The target is TsaB, the dimerization subunit (type 1) of the tRNA (adenosine(37)-N6)-threonylcarbamoyltransferase complex, from Eubacteriaceae.

Target sequence: MNTLTIDTSSIVASVAILNEEKLIGEMIINHQKKHSEKLMISVDHLLTDGGLSIKDIDVFGIVSGPGSFTGLRIGMATIKGFAQALNKPVVGVSTLEGLAMNIPFANGLVCPILDAQRNQTYTGAFHFEGGHLVRDMEDSVLEIDVLLEFLKNRKEPIYFLGDGLPRFSETLLKACPTGVSVPNYLNMNRASSAAALVLERALKGKVSHYREIEPVYIRPSYAEEHKK

Starting minibinder sequence: MTKEEIIKLYLEFQKKLKKNDSSLIKSLLAIFQKVIEYLLETDDEDDIEELFSYFQSAQEYAEEAKEKEDDDDDDDDDDDFR

Computed backbone of the complex, before any changes:
């Protein structure tokens, strides 16, 4: 079973092709400008170098959010377009689940931190049991103080990662004695990490039709917030 | 560039490509339609610019792919959605 997964939920654009045997390839583009224009070239590059055509993909994976409105839409348009044209199933993965999968051997709580503006974070909490991701908190937009109350008095290591670290790491590490910042080369969205969840869910038959998948916004769009 | 101008470019490009029924071209046309749907939902200039930039890069890729397929046998049924 070959899966193709796209993560464009942040400024980082990533594509991965994964099957049961191996990661065939991954592209990660962390560039401030024109990263969306590299997406299709990256898909083509991975397919070509993997000796695959798009027809050889059995399941399409998408990181559905939380995240950038425009980035999510680009990834969603791309995956839905492939799935529609090829009549293939899709699997959606949370941005925060995908980040947590960057460190699957973590021995403690994994707390992804995304910058949500207005002194808020997109966040969740996870741990691993027998190599499987377990959710401890639903994806939420929280004030930093609300997150700190959830993390209070924990004795286990707490692993922080994501693009919110520059803003919040000092506050989090000061308040959480067991807190650890994940190194910068592991604190970004990676399609291969999301792809591991896509493959697991697809092998269990937990797939969707492309019409059933929509971007997940924790915060209403600017237009929706300002309709009134 | 206005949404109306972008939609006109899409319709012209769709017309140019729809005679080609390869799996890749069909996928790109479906992707373009969804990009247009998102363009209609936003008034944010940065969103419009980024969605249009993506459309342009995918359009260039589609034209290059079509040129390669204009060699003999590029309309093989193996490229259809079976």
């Amino acid at each position: 079973m070959n899966t193709l997964t796209i993560d464009t939920s942040s400024i980082v654009a990533s594509v991965a092709i994964l099957n049961e045997e191996k990661l065939i390839g991954e592209m990660i583009i962390n560039h401030q400008k024109k990263h969306s224009e590299k997406l299709m070239i990256s898909v083509d590059h991975l397919l070509t170098d993997g000796g695959l055509s798009i027809k050889d993909i059995d399941v399409f994976g998408i990181v559905s959010g939380p995240g950038s409105f425009t980035g999510l839409r680009i990834g969603m348009a791309t995956i839905k377009g492939f799935a529609q044209a090829l009549n293939k199933p899709v699997v959606g993965v949370s941005t925060l689940e995908g980040l947590a999968m960057n460190i699957p051997f973590a021995n403690g709580l994994v707390c992804p931190i995304l910058d949500a503006q207005r002194n808020q974070t997109y966040t969740g909490a996870f741990h691993f049991e027998g190599g499987h991701l377990v959710r401890d908190m639903e994806d939420s937009v929280l004030e930093i103080d609300v997150l700190l109350e959830f993390l209070k008095n924990r004795k286990e290591p707490i692993y922080f990662l994501g693009d919110g670290l520059p803003r919040f790491s000092e506050t989090l590490l000061k308040a959480c004695p067991t807190g650890v910042s994940v190194p910068n080369y592991l604190n970004m969205n990676r399609a291969s990490s999301a792809a591991a969840l896509v493959l697991e869910r697809a092998l269990k038959g937990k797939v969707s039709h492309y019409r059933e998948i929509e971007p997940v916004y924790i915060r209403p769009s600017y237009a929706e917030e300002h309709k009134k | 560039m206005t949404k109306e101008e972008i939609i006109k470019l899409y319709l012209e490009f769709q017309k140019k490509l729809k005679k080609n029924d390869s799996s890749l071209i069909k996928s790109l046309l479906a992707i373009f339609q969804k990009v247009i749907e998102y363009l209609l939902e936003t008034d944010d200039e940065d969103d419009i610019e980024e969605l249009f930039s993506y459309f342009q890069s995918a359009q260039e890729y589609a034209e290059e792919a079509k040129e390669k397929e204009d060699d003999d046998d590029d309309d093989d049924d193996d490229d259809d959605f079976r």

All structures and effects on binding described here were computed rather than measured.

## Mutant 1

Y38S/F81W underperformed the starting design in silico. On binder helix 2, Y38 had lain against the target's R73, M76 and A77, whereas the small serine reached only R73. Loop position 81 had no lasting target contact with either side chain. Losing the broad tyrosine ring may explain the result, though neither replacement was tested alone.

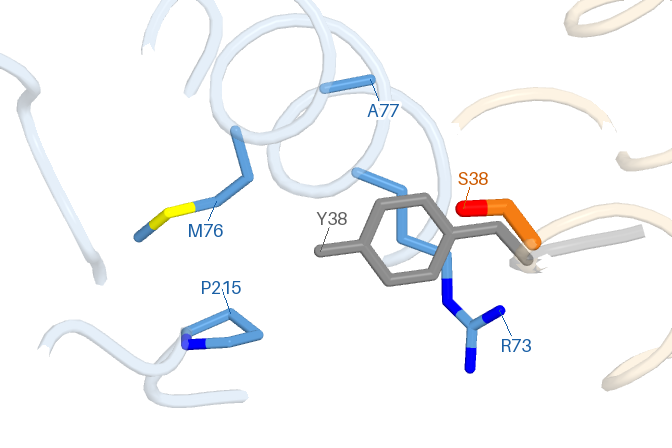
Y38S beside target R73, M76 and A77, with the old side chain gray, the new one orange and target residues blue. These views use one predicted model apiece and draw its polar contacts as dashes; the text counts only contacts that most of the models share.

## Mutant 2

Predicted binding was improved by L24M/K34R, which became the best design so far. Both replacements extended the reach of helix 2. Unlike leucine, the flexible M24 settled against the target's hydrophobic I54 and F82. Binder R34 kept the lysine's contact with target A77, added K80 and Y210, and hydrogen-bonded to Q84, although it brought a positive charge close to that of K80.

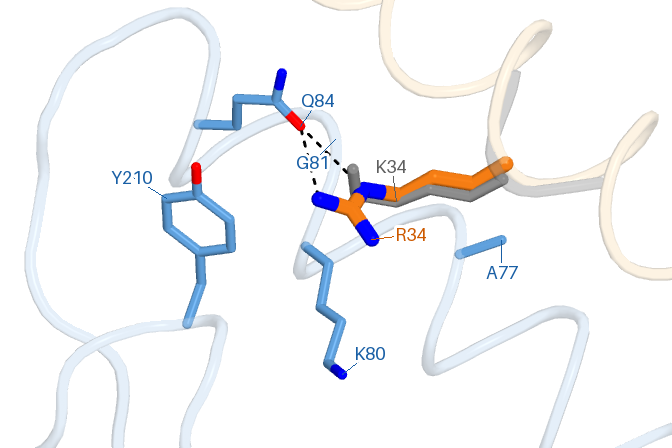
K34R among target A77, K80, Q84 and Y210.

## Mutant 3

E49L/A58V, on helix 3, was predicted to be neutral and was not kept. Leucine gave up the salt bridge from binder E49 to target K34, and valine lost the alanine's faint contact with target M40. Neither interaction appeared essential.

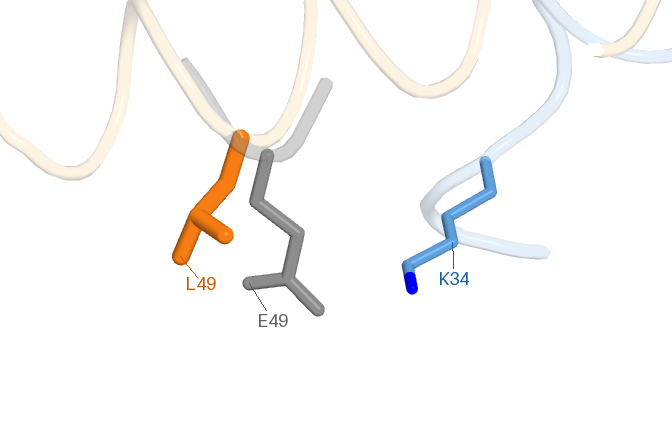
E49L near target K34.

## Mutant 4

With S27A/R34K, predicted binding was unchanged, and the mutant was set aside. Binder A27 rested against target F82 as serine had, so the hydroxyl seemed dispensable. The restored lysine lost target Y210 but retained A77, K80 and the hydrogen bond to Q84. This hinted that the earlier gain had not depended on arginine.

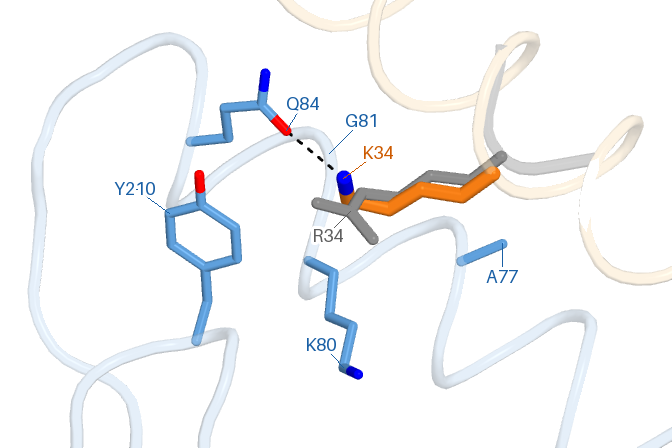
R34K beside target A77, K80, Q84 and Y210.

## Mutant 5

R34H/V35T outperformed the best design so far in silico and took its place. Histidine preserved the arginine's contacts with target A77, K80 and Y210 and its hydrogen bond to Q84. Being mostly uncharged, it may have relieved repulsion from K80. Binder T35, like valine, only grazed target A77, while binder Y38 gained contact with target M76 and a hydrogen bond to E214. The two replacements' contributions could not be separated.

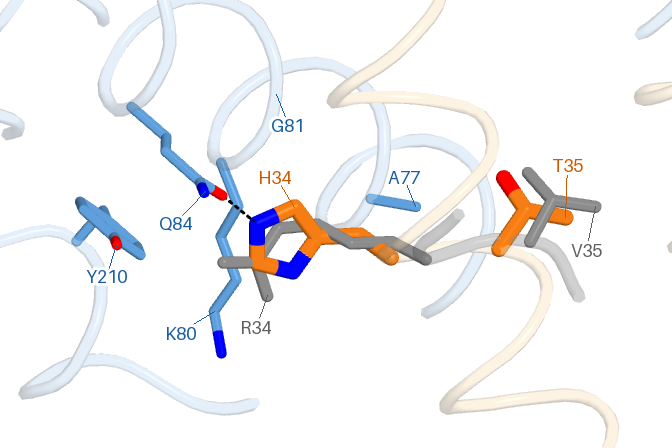
R34H/V35T near target A77, K80, Q84 and Y210.

## Mutant 6

M24F/S27F was predicted to be strongly deleterious. Binder F24 lost the methionine's hold on target I54 and F82, and F27 left F82 and merely brushed A85. Binder L28 also parted from target M40. Rigid rings were probably too bulky here, hydrophobic though the surface was.

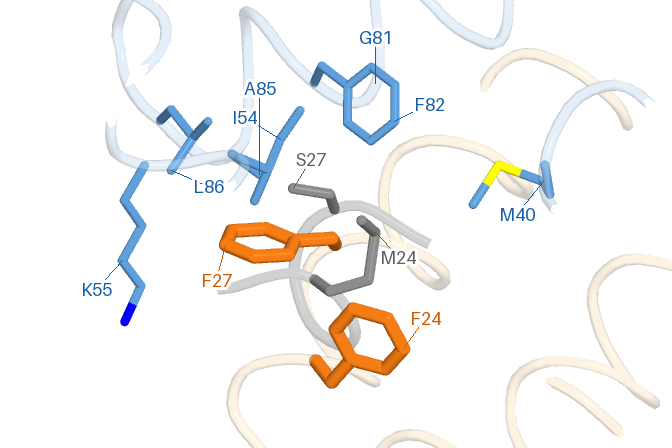
M24F/S27F near target M40, I54, F82 and A85.

## Mutant 7

Predicted binding was reduced for D44F/S57A. The binder's loop residue D44 had touched target A223, and phenylalanine did not. On helix 3, A57 met target E37 as serine had. The lost contact, or a large nonpolar group in an acidic loop, may have been the cost.

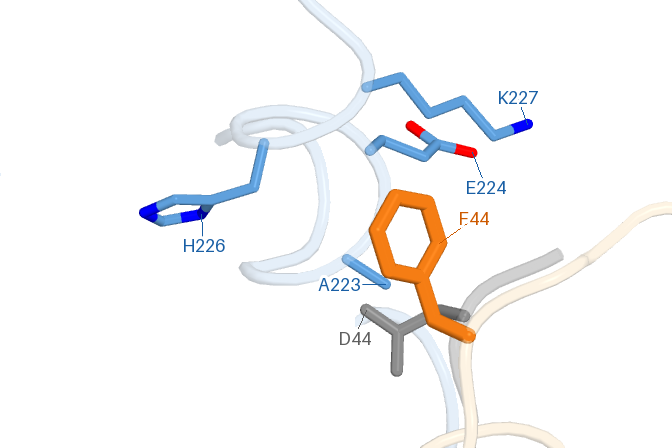
D44F near target A223, E224, H226 and K227.

## Mutant 8

H34L/L51K underperformed in silico by a wide margin. Binder L34 still touched target A77 and K80, but lost Y210 and could not hydrogen-bond to Q84. On helix 3, K51 gave up the leucine's contact with target T70. One site had lost a polar group and the other had gained a charge, and either could have mattered.

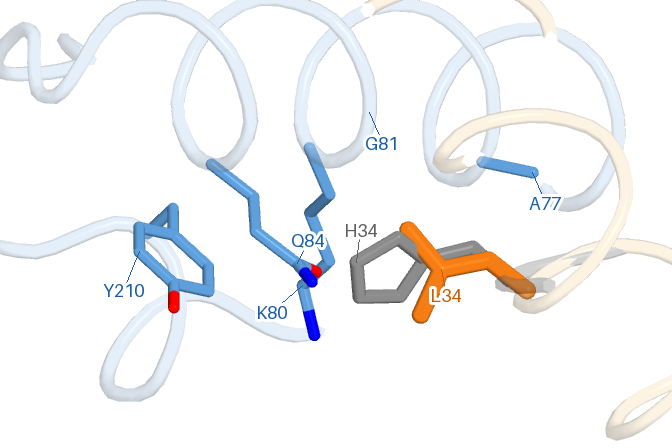
H34L beside target A77, K80, Q84 and Y210.

## Mutant 9

For K26P/L51E, predicted binding was greatly reduced. Binder E51 left target T70 and only skimmed R73 and I74. Charges of both signs had now lost this contact, suggesting a preference for a nonpolar side chain. However, although binder P26 grazed target A85 just as lysine had, proline could also have disrupted helix 2.

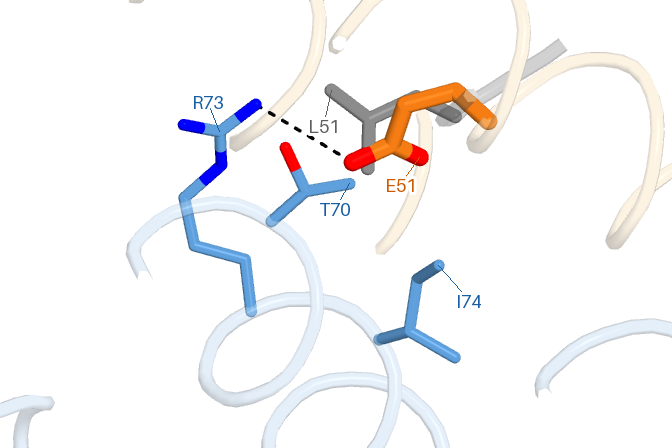
L51E near target T70, R73 and I74.

## Mutant 10

The pair I31Q/Y54N was predicted to be highly deleterious, and the binder took a different pose. Binder I31 had nestled against target T78, G81 and F82, whereas the polar glutamine made only glancing contacts elsewhere. Binder N54 kept target S36, I74 and the hydrogen bond to T78, but lost the tyrosine's contacts with L39 and M40. The hydrogen bond apparently could not make up for the missing hydrophobic contacts.

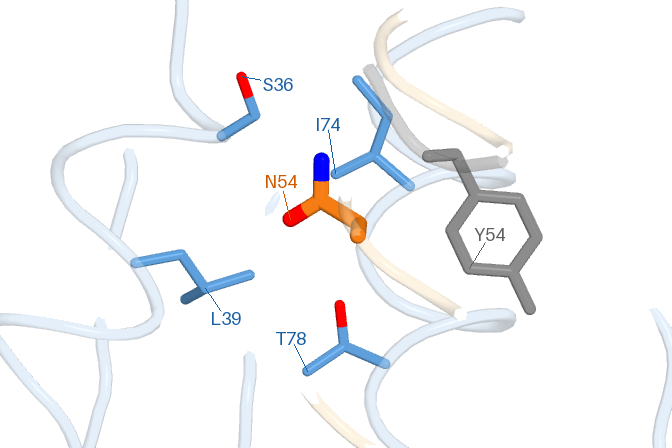
Y54N with target S36, L39, I74 and T78, the old binder laid onto the new pose.

## Mutant 11

Predicted binding fell sharply with H34D/S57Y. The binder could not be placed reliably on the target, so no new contacts could be read. Aspartate may have been too short to replace histidine between target Q84 and Y210, or tyrosine too large for the serine's place beside target E37.

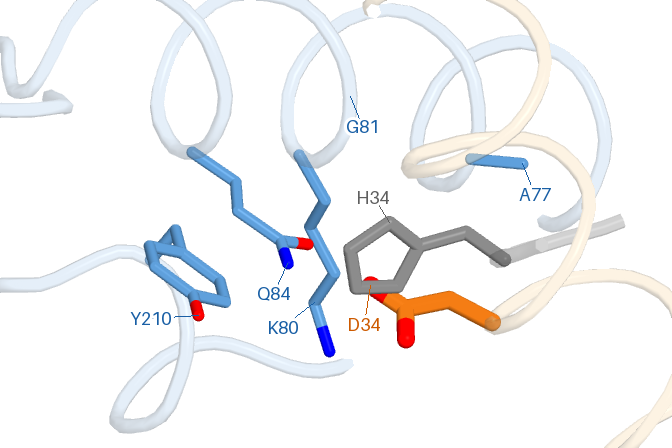
H34D near target K80, Q84 and Y210, the variant laid onto the earlier design's pose.

## Mutant 12

L28F/E49D underperformed the best design so far in silico. Binder F28 still met target M40, but binder M24 lost target F82, perhaps displaced by the larger ring. The shorter D49 made no salt bridge to target K34, though that loss had been tolerated in mutant 3.

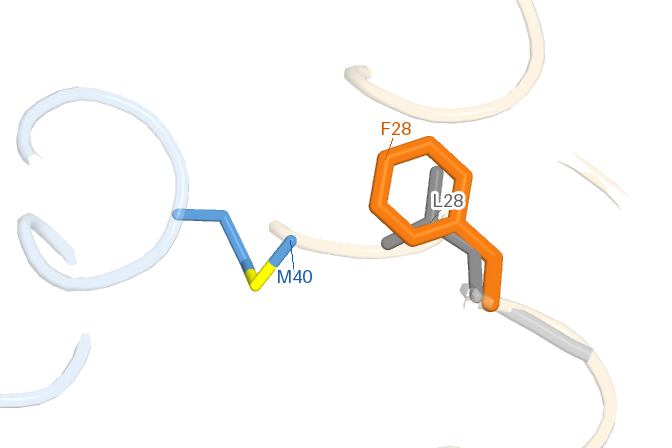
L28F beside target M40.

## Mutant 13

F32M/A65V was predicted to be strongly beneficial and became the best design so far. Neither position 32 on helix 2 nor position 65 on helix 3 had a lasting target contact before or after, and binder S57 lost its contact with target E37. The contacts therefore did not explain the gain. A better fit between the binder's own helices was one possibility.

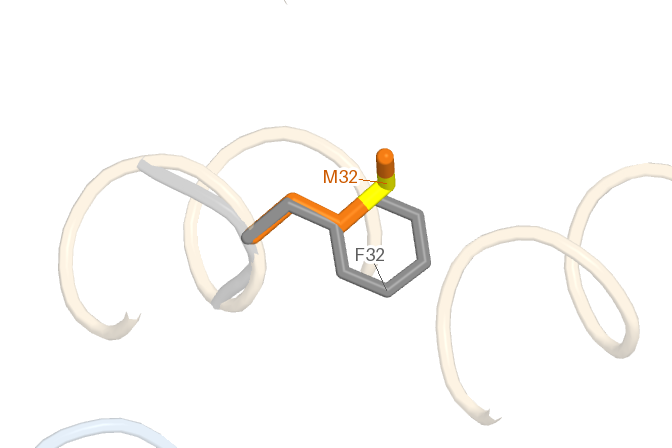
F32M, with no target residue close enough to be drawn.

## Mutant 14

S22R/F81L left predicted binding unchanged and was not adopted. Both positions lay in binder loops and stayed clear of the target, consistent with the lack of effect.

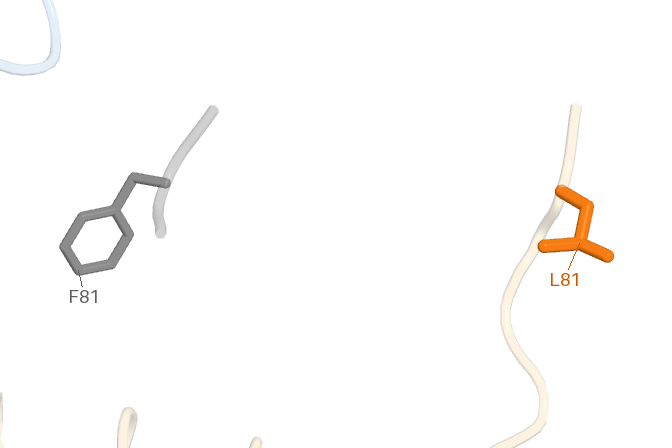
F81L, the old binder laid onto the new pose, with no target residue close enough to be drawn.

## Mutant 15

E41D/K68R was predicted to be neutral and was not carried forward. In the best design so far, neither position engaged the target. Binder D41 now formed a salt bridge with target R73, and binder R68 with target D44. Such pairs often yield little when exposed, because water already solvates the charges well.

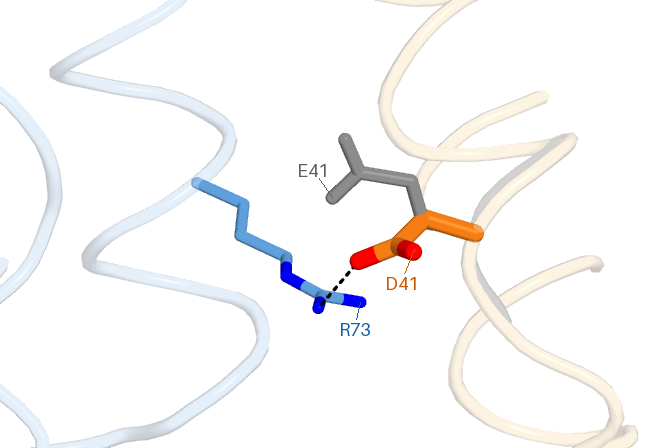
E41D beside target R73.

## Mutant 16

E41D/Y61F performed about the same as the best design so far in silico and was dropped. Binder D41 again paired with target R73. On helix 3, F61 still touched target D44 but lost the tyrosine's hydrogen bond to it and the contact with M40. Either these changes were minor or they offset each other.

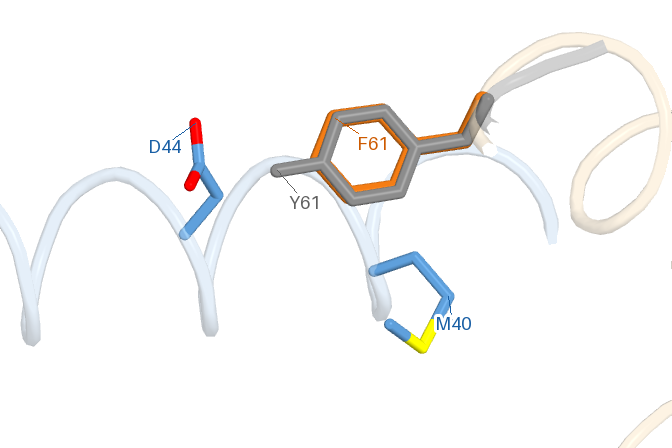
Y61F near target M40 and D44.

## Mutant 17

Predicted binding was unchanged with E41D/D80L, which was not retained. Binder D41 formed no salt bridge this time, suggesting that its pairing with target R73 was marginal. Loop position 80 stayed away from the target with either side chain.

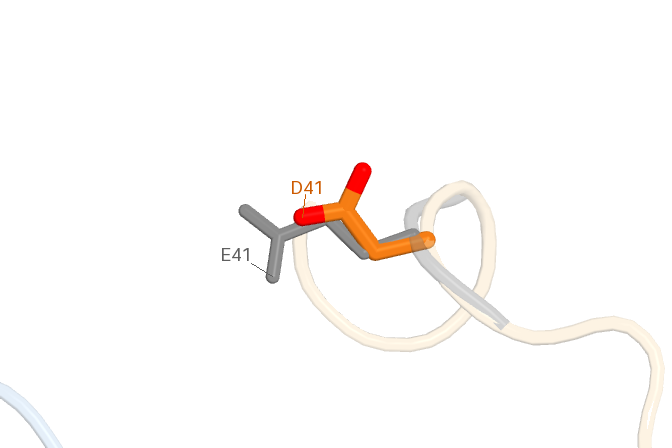
E41D, with no target residue close enough to be drawn.

## Mutant 18

K68R/E69I, on helix 3, was predicted to be neutral and was not kept. Binder R68 again bridged to target D44, while position 69 remained out of contact. As before, the extra ion pair brought no computed advantage.

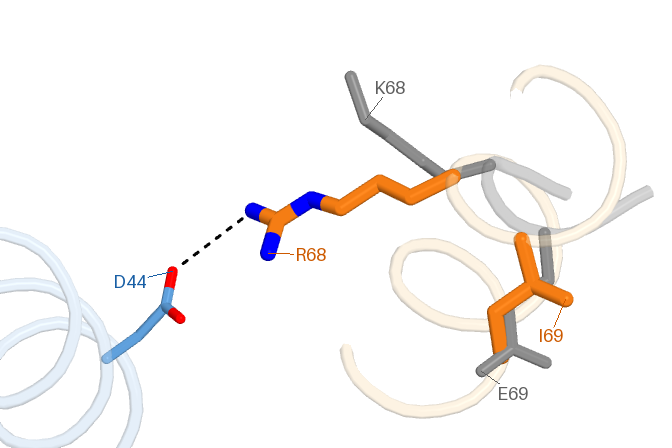
K68R/E69I near target D44.

## What the predictions favored

The best design overall was mutant 13, which carried L24M/F32M/K34H/V35T/A65V. It far outperformed the starting design in silico, and its interface was predicted with confidence.

Final sequence: MTKEEIIKLYLEFQKKLKKNDSSMIKSLLAIMQHTIEYLLETDDEDDIEELFSYFQSAQEYAEEVKEKEDDDDDDDDDDDFR

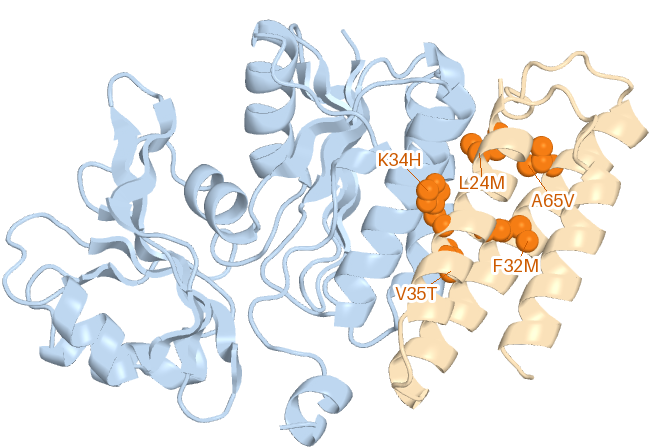
The final complex, with the target pale blue, the binder pale orange and side chains that differ from the start as orange spheres.

Because replacements were paired, preferences at single positions remained inferences. The predictions favored a hydrophobic center, with binder I31 against target M40, T78, G81 and F82, and binder Y54 covering target L39, M40 and I74 while hydrogen-bonding to T78. Near target F82 and M40, they favored a flexible methionine at binder position 24, a small residue at 27 and leucine at 28.

Around that center, they favored side chains combining broad contact with hydrogen bonding: binder H34 against target Y210 and Q84, and binder Y38 across target R73, M76 and A77 with a bond to E214. Binder D47 and E50 supplied polar contacts near target T70 but were never varied. Away from the interface, the M32/V65 pair was worth keeping.

The changes to avoid were those found in mutants with reduced predicted binding: phenylalanine at binder positions 24, 27, 28 or 44, proline at 26, charge at 51, leucine or aspartate at 34, tyrosine at 57, and polar or smaller substitutes for I31, Y38 and Y54. Extra peripheral salt bridges and replacements near the end of the binder's tail offered no predicted gain.